# Reading a nanobody interface on a DNA base-flipping protein

The nanobody in this study covered a patch of a DNA base-flipping protein made of one helix face, part of a second helix and the surrounding loops. Alanines, leucines and aromatic rings lay there among polar and charged side chains.

Target sequence: MDNHDSFPQRVYQILAAIPEGYVTTYGDIALLAGSPRAARQVGGVLKRLPEGSRLPWHRVVNRMGLLSLTGPDFLRQRAALVAEGIPVSGDGQIDMARYRWRI

Starting nanobody: EVQLVESGGGLVQPGGSLRLSCAASGRTSSIIISAWYRQAPGKGRELVAGITSGGFTFYADSVKGRFTISRDNAKNTLYLQMNSLRPEDTAVYYCAAFARLPGASDDDYDGIRGYWGQGTLVTVSS

Modelled complex:
């Protein structure tokens, strides 16, 4: 009976499983991790990932479908999404009707 | 390494049930999350359900209340019980496992590799 996952562990585990070619939101991750009001905490957990992490943090956007990072992190996130075939506008907007993972 | 083999797919009428199985072998103790995905013709692969190594389960909204993911650790086998099937559930269903690389600590999520089965077709048609 090893039901010992912490909230950050559940976030990382769920993050690893987000399908390629789709995005989800901080709120959706919080919901899936069992803490539906913890979207802000999900953001904090993702910021702790090292710069070279292979976890698909780039597939997580805000509720409005905007990339919420700035500077070099925004550019890296946008490039990773475009490489998966997800168009991102200059302002960081994604067509959520088309690319949002339904959960 | 981890090897995954799915079974249990087939043709079923709407409202019917199927149970998918996914037998895992190899470095199964390193798995941190297992999941079922599906891919309908002409569409992207989507998550259906997942179960963490700690036993926490989660589901896509489209299957909540109808599908149940479970695991038998003694047999290293992942299951998906699918009830109240609908034509829109028609897809190839894939089992996936995500595991820590050798030498990674329990807290090290940078060394994760995904492993995939070859898929099993589920057709829901009247």
């Amino acid at each position: 009976m090893d039901n010992h996952d912490s909230f950050p562990q559940r976030v990382y585990q769920i993050l690893a499983a987000i399908p390629e070619g789709y995005v989800t939101t901080y709120g959706d991750i919080a919901l899936l991790a069992g803490s539906p009001r913890a979207a802000r905490q999900v953001g904090g957990v993702l910021k702790r990932l090292p710069e070279g992490s292979r976890l698909p943090w780039h597939r997580v956007v805000n509720r409005m479908g905007l990339l919420s990072l700035t500077g070099p992190d925004f550019l890296r996130q946008r490039a990773a999404l475009v490489a998966e075939g997800i168009p991102v506008s200059g302002d960081g907007q994604i067509d959520m009707a088309r690319y949002r993972w339904r959960i | 390494e981890v090897q995954l083999v799915e079974s249990g797919g087939g043709l079923v009428q709407p409202g019917g049930s199927l149970r998918l199985s996914c037998a895992a072998s190899g470095r199964t103790s390193s798995i941190i999350i297992s999941a079922w995905y599906r891919q309908a013709p002409g569409k992207g692969r989507e998550l259906v359900a997942g179960i963490t190594s700690g036993g926490f389960t989660f589901y896509a909204d489209s299957v909540k209340g109808r599908f149940t993911i479970s695991r038998d650790n003694a047999k290293n086998t992942l299951y998906l019980q699918m009830n109240s099937l609908r034509p829109e559930d028609t897809a190839v269903y894939y089992c996936a496992a995500f595991a820590r690389l050798p030498g990674a600590s329990d807290d090290d999520y940078d060394g994760i590799r995904g492993y995939w089965g070859q898929g099993t077709l589920v057709t829901v048609s009247s």

The target's main helix presented Q9, R10, Y12, Q13, I14, A16 and A17, and its second helix added L32 and A33. The target loops around D5, P19, L55 and W101 completed the site. All three of the nanobody's binding loops (CDR1, CDR2 and CDR3) made contact, as did its framework. Residues are numbered sequentially along each chain, not by an antibody scheme.

All structures and binding effects described here were computed, and none was tested experimentally. A script chose the nanobody replacements, and each candidate was compared with the baseline, the best design up to that point.

## 1. F98->V

In CDR3, F98 rested against target A16 and A17. Replacing it with valine was expected to hurt binding severely, and the candidate had no reliable placement on the target. Alanines project only a methyl group, so reaching them probably required more length and surface than valine offered.

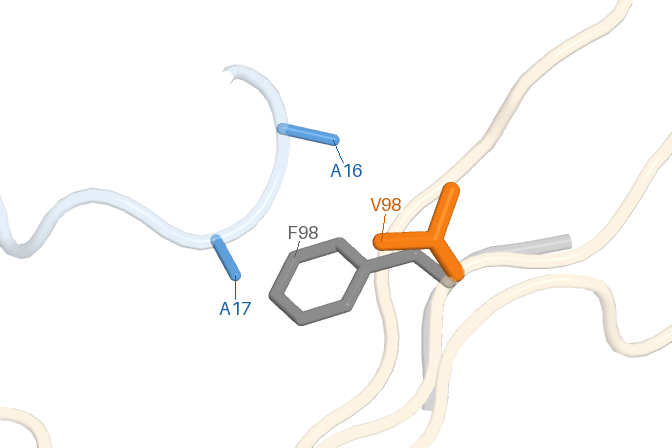
F98->V is overlaid on the baseline pose near target A16 and A17, with the old side chain gray, the new one orange and target residues blue. Only one of the repeated predictions is pictured each time, with dashes for its possible hydrogen bonds; the text follows the consensus of the predictions, so the two can differ.

## 2. F56->R and Y109->D

F56 in CDR2 lay against target R10, A33 and G34, while Y109 in CDR3 met target Y12. Exchanging both rings for charged groups underperformed badly in silico, leaving no convincing complex. Lost packing or repulsion between the new arginine and target R10 may have contributed, but the two replacements could not be judged separately.

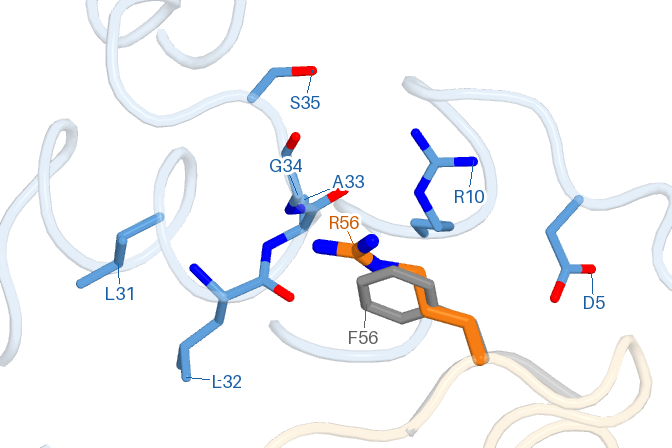
F56->R is overlaid on the baseline pose beside target R10, A33 and G34.

## 3. I33->N and D110->A

I33 in CDR1 touched target Q13, and D110 in CDR3 both touched and hydrogen-bonded to target S53. Together, the replacements were expected to hurt greatly, and no dependable binding position emerged. Asparagine made a nonpolar contact polar, while alanine removed a side chain able to accept hydrogen bonds. This candidate alone could not show which mattered.

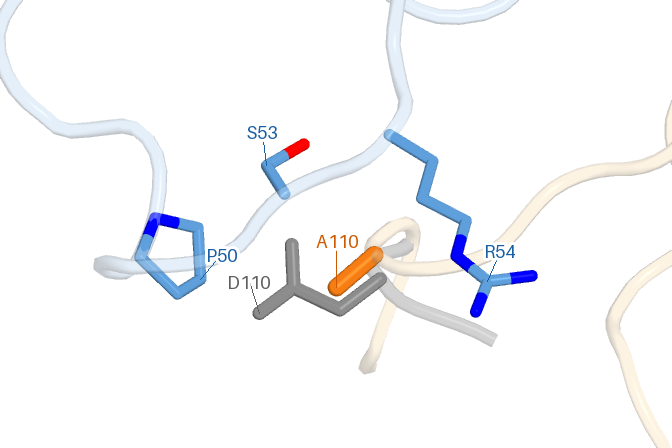
D110->A is shown with target P50, S53 and R54.

## 4. G54->H and F58->H

Within CDR2, the backbone of G54 hydrogen-bonded to target D5, and F58 sat against target I14 and L32. The double histidine candidate underperformed by a wide margin in silico, with its placement unresolved. A side chain at position 54 may have strained the loop, and a polar ring at 58 may have suited its two aliphatic neighbors poorly.

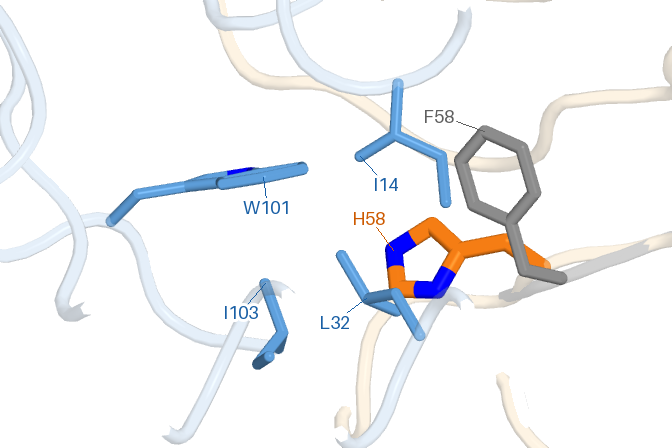
F58->H is overlaid on the baseline pose among target I14, L32, W101 and I103.

## 5. G54->R and F56->E

These replacements put charges at G54, the backbone partner of target D5, and at F56, which covered target R10, A33 and G34. In silico, the pair underperformed heavily and gave no trustworthy complex. Opposite charges near target D5 and R10 looked complementary on paper, but any attraction apparently failed to offset losing the ring, glycine's flexibility or both.

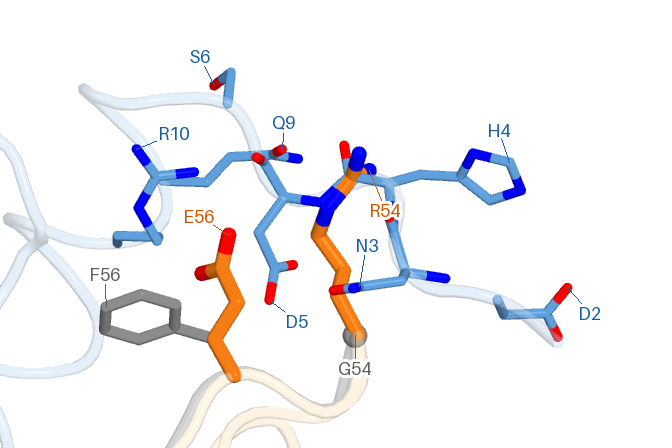
G54->R and F56->E are overlaid on the baseline pose near target D5, Q9 and R10.

## 6. D106->E and I112->V

In CDR3, D106 had no consistent target partner, whereas I112 leaned on target L55. This conservative pair was expected to help, and both replacements entered the baseline.

E106 still made no lasting contact, V112 kept the contact with target L55, and binder F56 gained one with target N3. A subtle adjustment of the loop was plausible, but the contacts did not clearly explain the gain or assign it to either replacement.

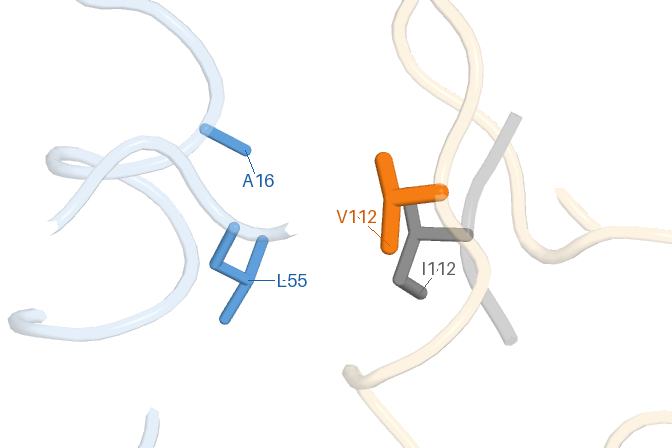
I112->V is shown beside target A16 and L55.

## 7. T52->R and D110->L

T52 in CDR2 hydrogen-bonded to target D5 and touched target Q13. D110 now shared a backbone-to-backbone hydrogen bond with target R54. The replacements were expected to hurt substantially, and the binding arrangement became uncertain. Arginine may have been too long for threonine's place beside the helix, although leucine could also have disturbed CDR3.

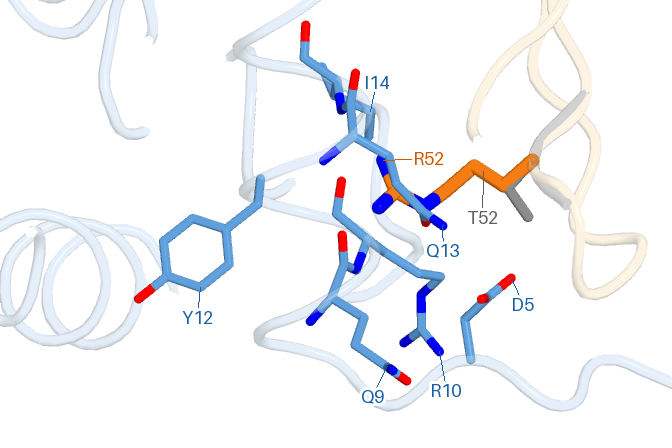
T52->R is overlaid on the baseline pose near target D5, Q9 and Q13.

## 8. I32->W

In CDR1, I32 engaged only target Q13, through packing and a backbone hydrogen bond. Tryptophan outperformed it in silico and was carried forward.

W32 preserved both interactions and also reached target Y12, A16 and L55. Elsewhere, the backbone of binder Y109 gained a hydrogen bond to target S53, while binder F56 lost touch with target G34. The broad indole ring probably helped by covering nonpolar surface between the helix and the neighboring loop.

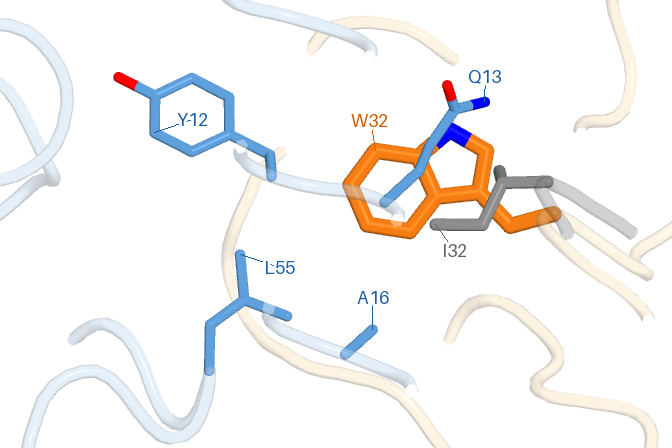
I32->W is shown with target Y12, Q13, A16 and L55.

## 9. G54->L and Y109->L

G54 bonded through its backbone to target D5, while Y109 lay against target Y12 and bonded through its backbone to target S53. With leucine at both positions, the candidate underperformed sharply in silico and could not be placed reliably. Leucine can form backbone hydrogen bonds too, so crowding at 54 or lost aromatic packing at 109 seemed the likelier causes.

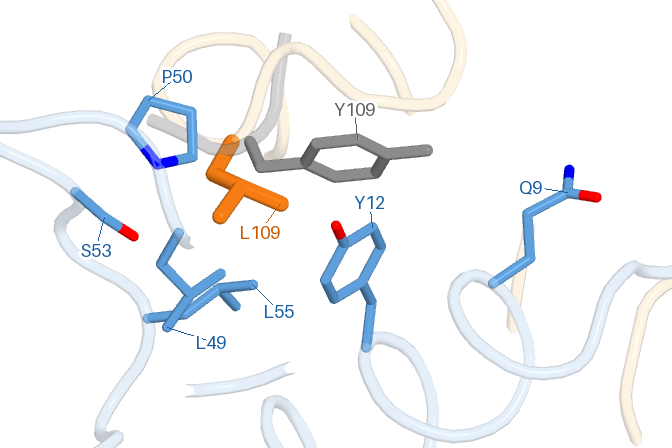
Y109->L is shown near target Y12, S53 and L55.

## 10. F56->L

The ring of F56 contacted target R10 and A33 in this baseline. Leucine alone was expected to hurt severely, and no well-defined complex remained. Because this replacement stayed nonpolar, it suggested that hydrophobicity was not enough. A flat ring can lie along an arginine side chain in a way that branched leucine cannot.

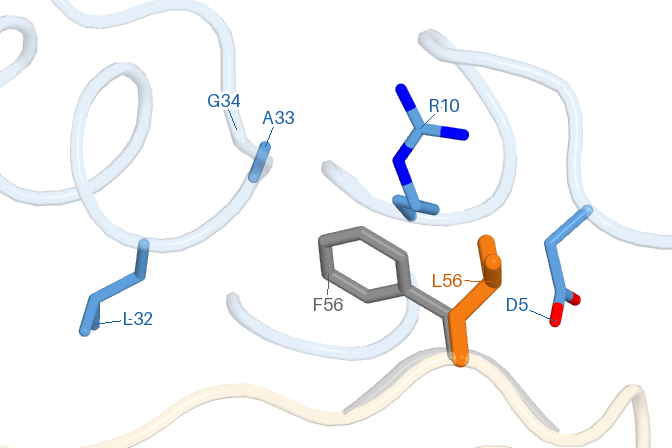
F56->L is overlaid on the baseline pose beside target R10, A33 and G34.

## 11. W32->M

W32 spanned target Y12, Q13, A16 and L55, with a backbone hydrogen bond to that same Q13. Methionine underperformed in silico, so tryptophan stayed.

M32 retained only the packing against target Q13. The salt bridge from binder E46 to target R102 also disappeared, as did the bond from binder Y109 to target S53. Like isoleucine, methionine apparently lacked the breadth to cover this patch.

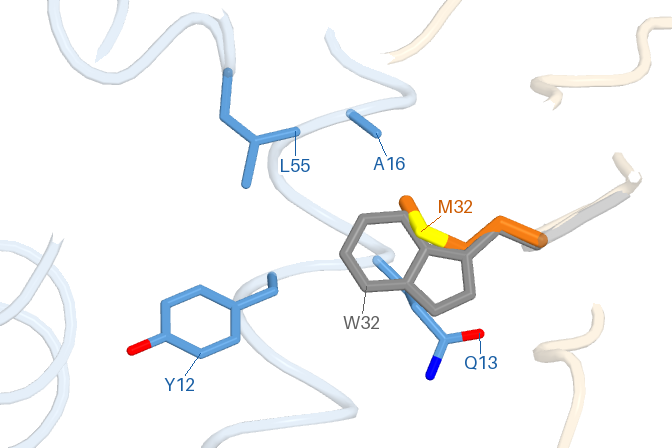
W32->M is shown with target Y12, Q13, A16 and L55.

## 12. T57->I and D110->A

T57 in CDR2 made no persistent target contact, and D110 paired its backbone with that of target R54. These replacements were expected to help, and both joined the baseline.

I57 likewise had no regular partner, while A110 kept the backbone bond. Binder R45 gained packing against target Y22, and binder Y37 and F98 regained contact with target P19 and A16, respectively. Neither replacement could be credited alone, but the aspartate side chain appeared dispensable. That cast suspicion on I33->N in candidate 3, although the baseline had since changed.

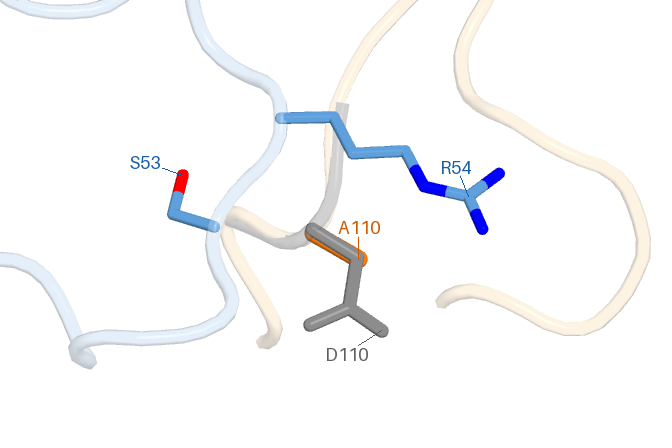
D110->A is shown beside target S53 and R54.

## 13. F56->W

At this stage F56 touched target H4, R10 and A33. Tryptophan performed about equally in silico, and the baseline kept phenylalanine. W56 contacted target R10, A33 and G34 and hydrogen-bonded to the backbone of target L32. Taken with the leucine result, this suggested that an aromatic face mattered, while the extra bulk and hydrogen bond brought no net benefit.

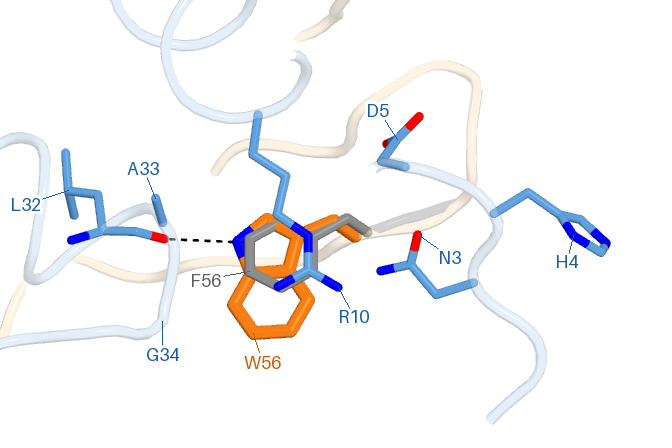
F56->W is shown among target H4, R10, L32, A33 and G34.

## 14. T52->F and F56->R

T52 bonded to target D5 and touched target Q13, while F56 met target H4, R10 and A33. Replacing both was expected to hurt greatly, and the nanobody had no credible position on the target. The loss of threonine's hydroxyl may have mattered, but every other nonaromatic residue tried at 56 had also accompanied a steep decline.

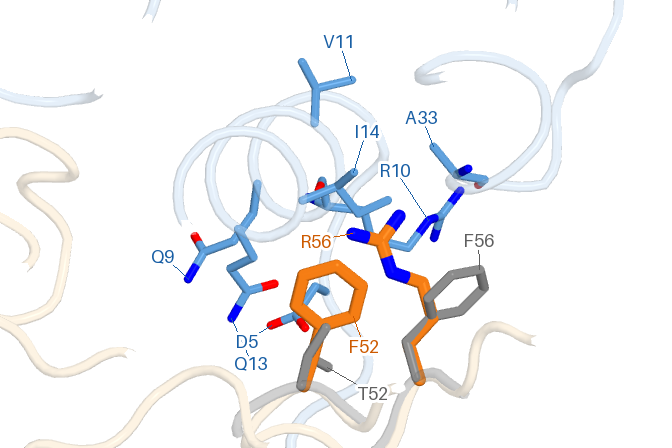
T52->F and F56->R are overlaid on the baseline pose near target D5, R10, Q13 and A33.

## 15. G54->H and E106->M

G54 now only grazed target N3, H4 and D5, and E106 had no stable partner. This candidate underperformed markedly in silico, with no dependable pose. Such sparse contacts explained little. Glycine may have allowed a tight turn or close approach, consistent with all its replacements faring poorly, but it was never changed alone.

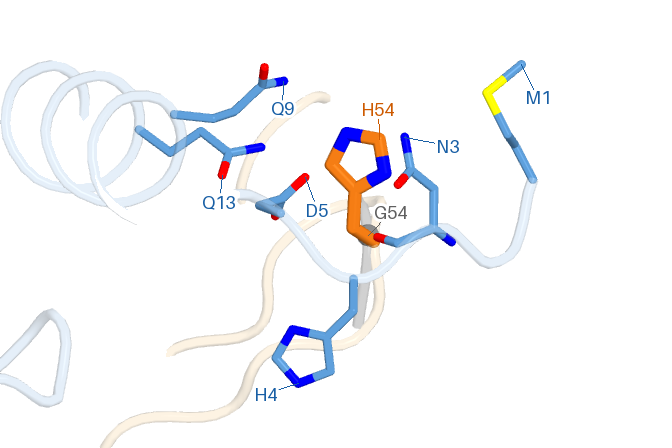
G54->H is overlaid on the baseline pose beside target N3, H4 and D5.

## 16. W32->I and A110->P

W32 covered target Y12, Q13, A16 and L55, and the backbone of A110 bonded to target R54. The combination was expected to hurt badly, and its interface could not be modeled with confidence. Isoleucine presumably gave up tryptophan's reach, yet earlier designs had tolerated it. Proline, which restricts the backbone and lacks an amide hydrogen, may therefore have added to the damage.

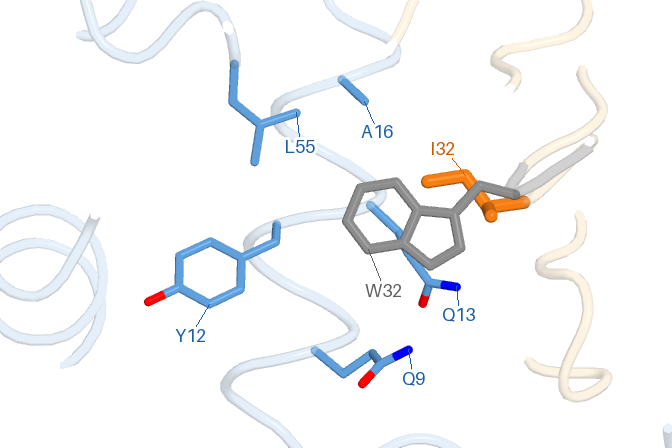
W32->I is overlaid on the baseline pose near target Y12, Q13, A16 and L55.

## 17. V112->W

V112 nestled against target A16 and L55. Tryptophan underperformed it by a large margin in silico and was not retained.

W112 kept both partners and added target P56, but binder Y37 and R45 lost their packing against target P19 and Y22. Where isoleucine and valine had fitted, the larger ring may have pushed the framework out of position.

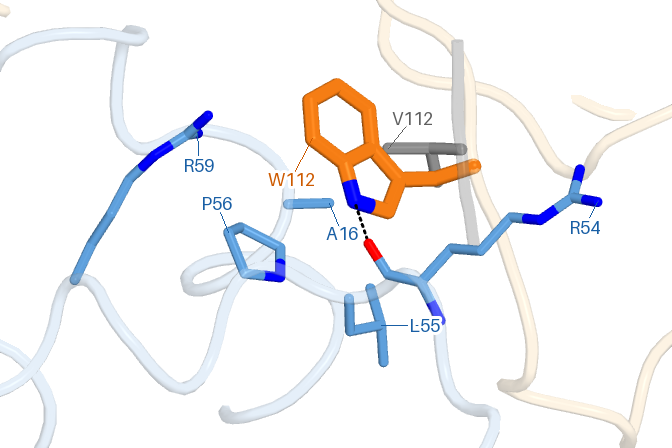
V112->W is shown with target A16, L55 and P56.

## What the predictions favor on this target

The best design was candidate 12, which carried I32->W, T57->I, D106->E, D110->A and I112->V. It far outperformed the starting nanobody in silico and had a confidently predicted interface.

Final nanobody: EVQLVESGGGLVQPGGSLRLSCAASGRTSSIWISAWYRQAPGKGRELVAGITSGGFIFYADSVKGRFTISRDNAKNTLYLQMNSLRPEDTAVYYCAAFARLPGASEDDYAGVRGYWGQGTLVTVSS

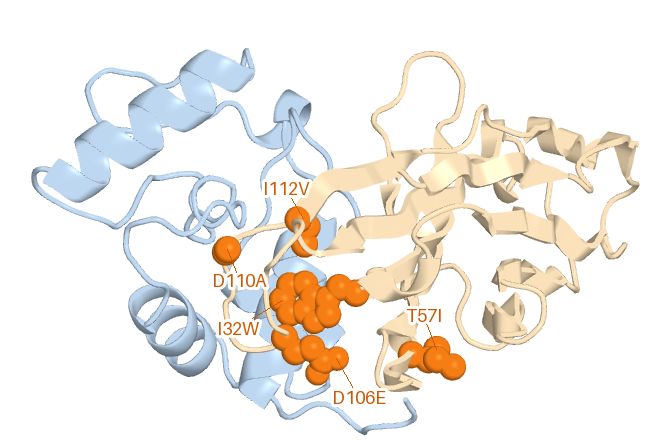
The final complex is shown with the target pale blue, the nanobody pale orange and the side chains that differ from the start as orange spheres.

The predictions favored aromatic coverage of the target's helices: tryptophan at binder position 32 to bridge toward target L55, phenylalanine or tryptophan at 56 against target R10 and A33, and phenylalanine at 98 over target A16 and A17. They also supported keeping the binder's aromatic F58 and Y109, nonpolar I33, small polar T52 and flexible G54, although that evidence came only from paired replacements.

In CDR3, compact side chains sufficed: valine at 112 beside target L55, and alanine at 110, where the backbone made the bond. The binder's framework residues Y37, R45, E46, L47, A60 and W116 covered the target loops around P19 and W101, but were never varied.

The predictions argued against shrinking binder positions 32 or 98, removing the ring at 56, or placing a bulky ring at 112. Less directly, they disfavored large side chains at 52 and 54 and proline at 110.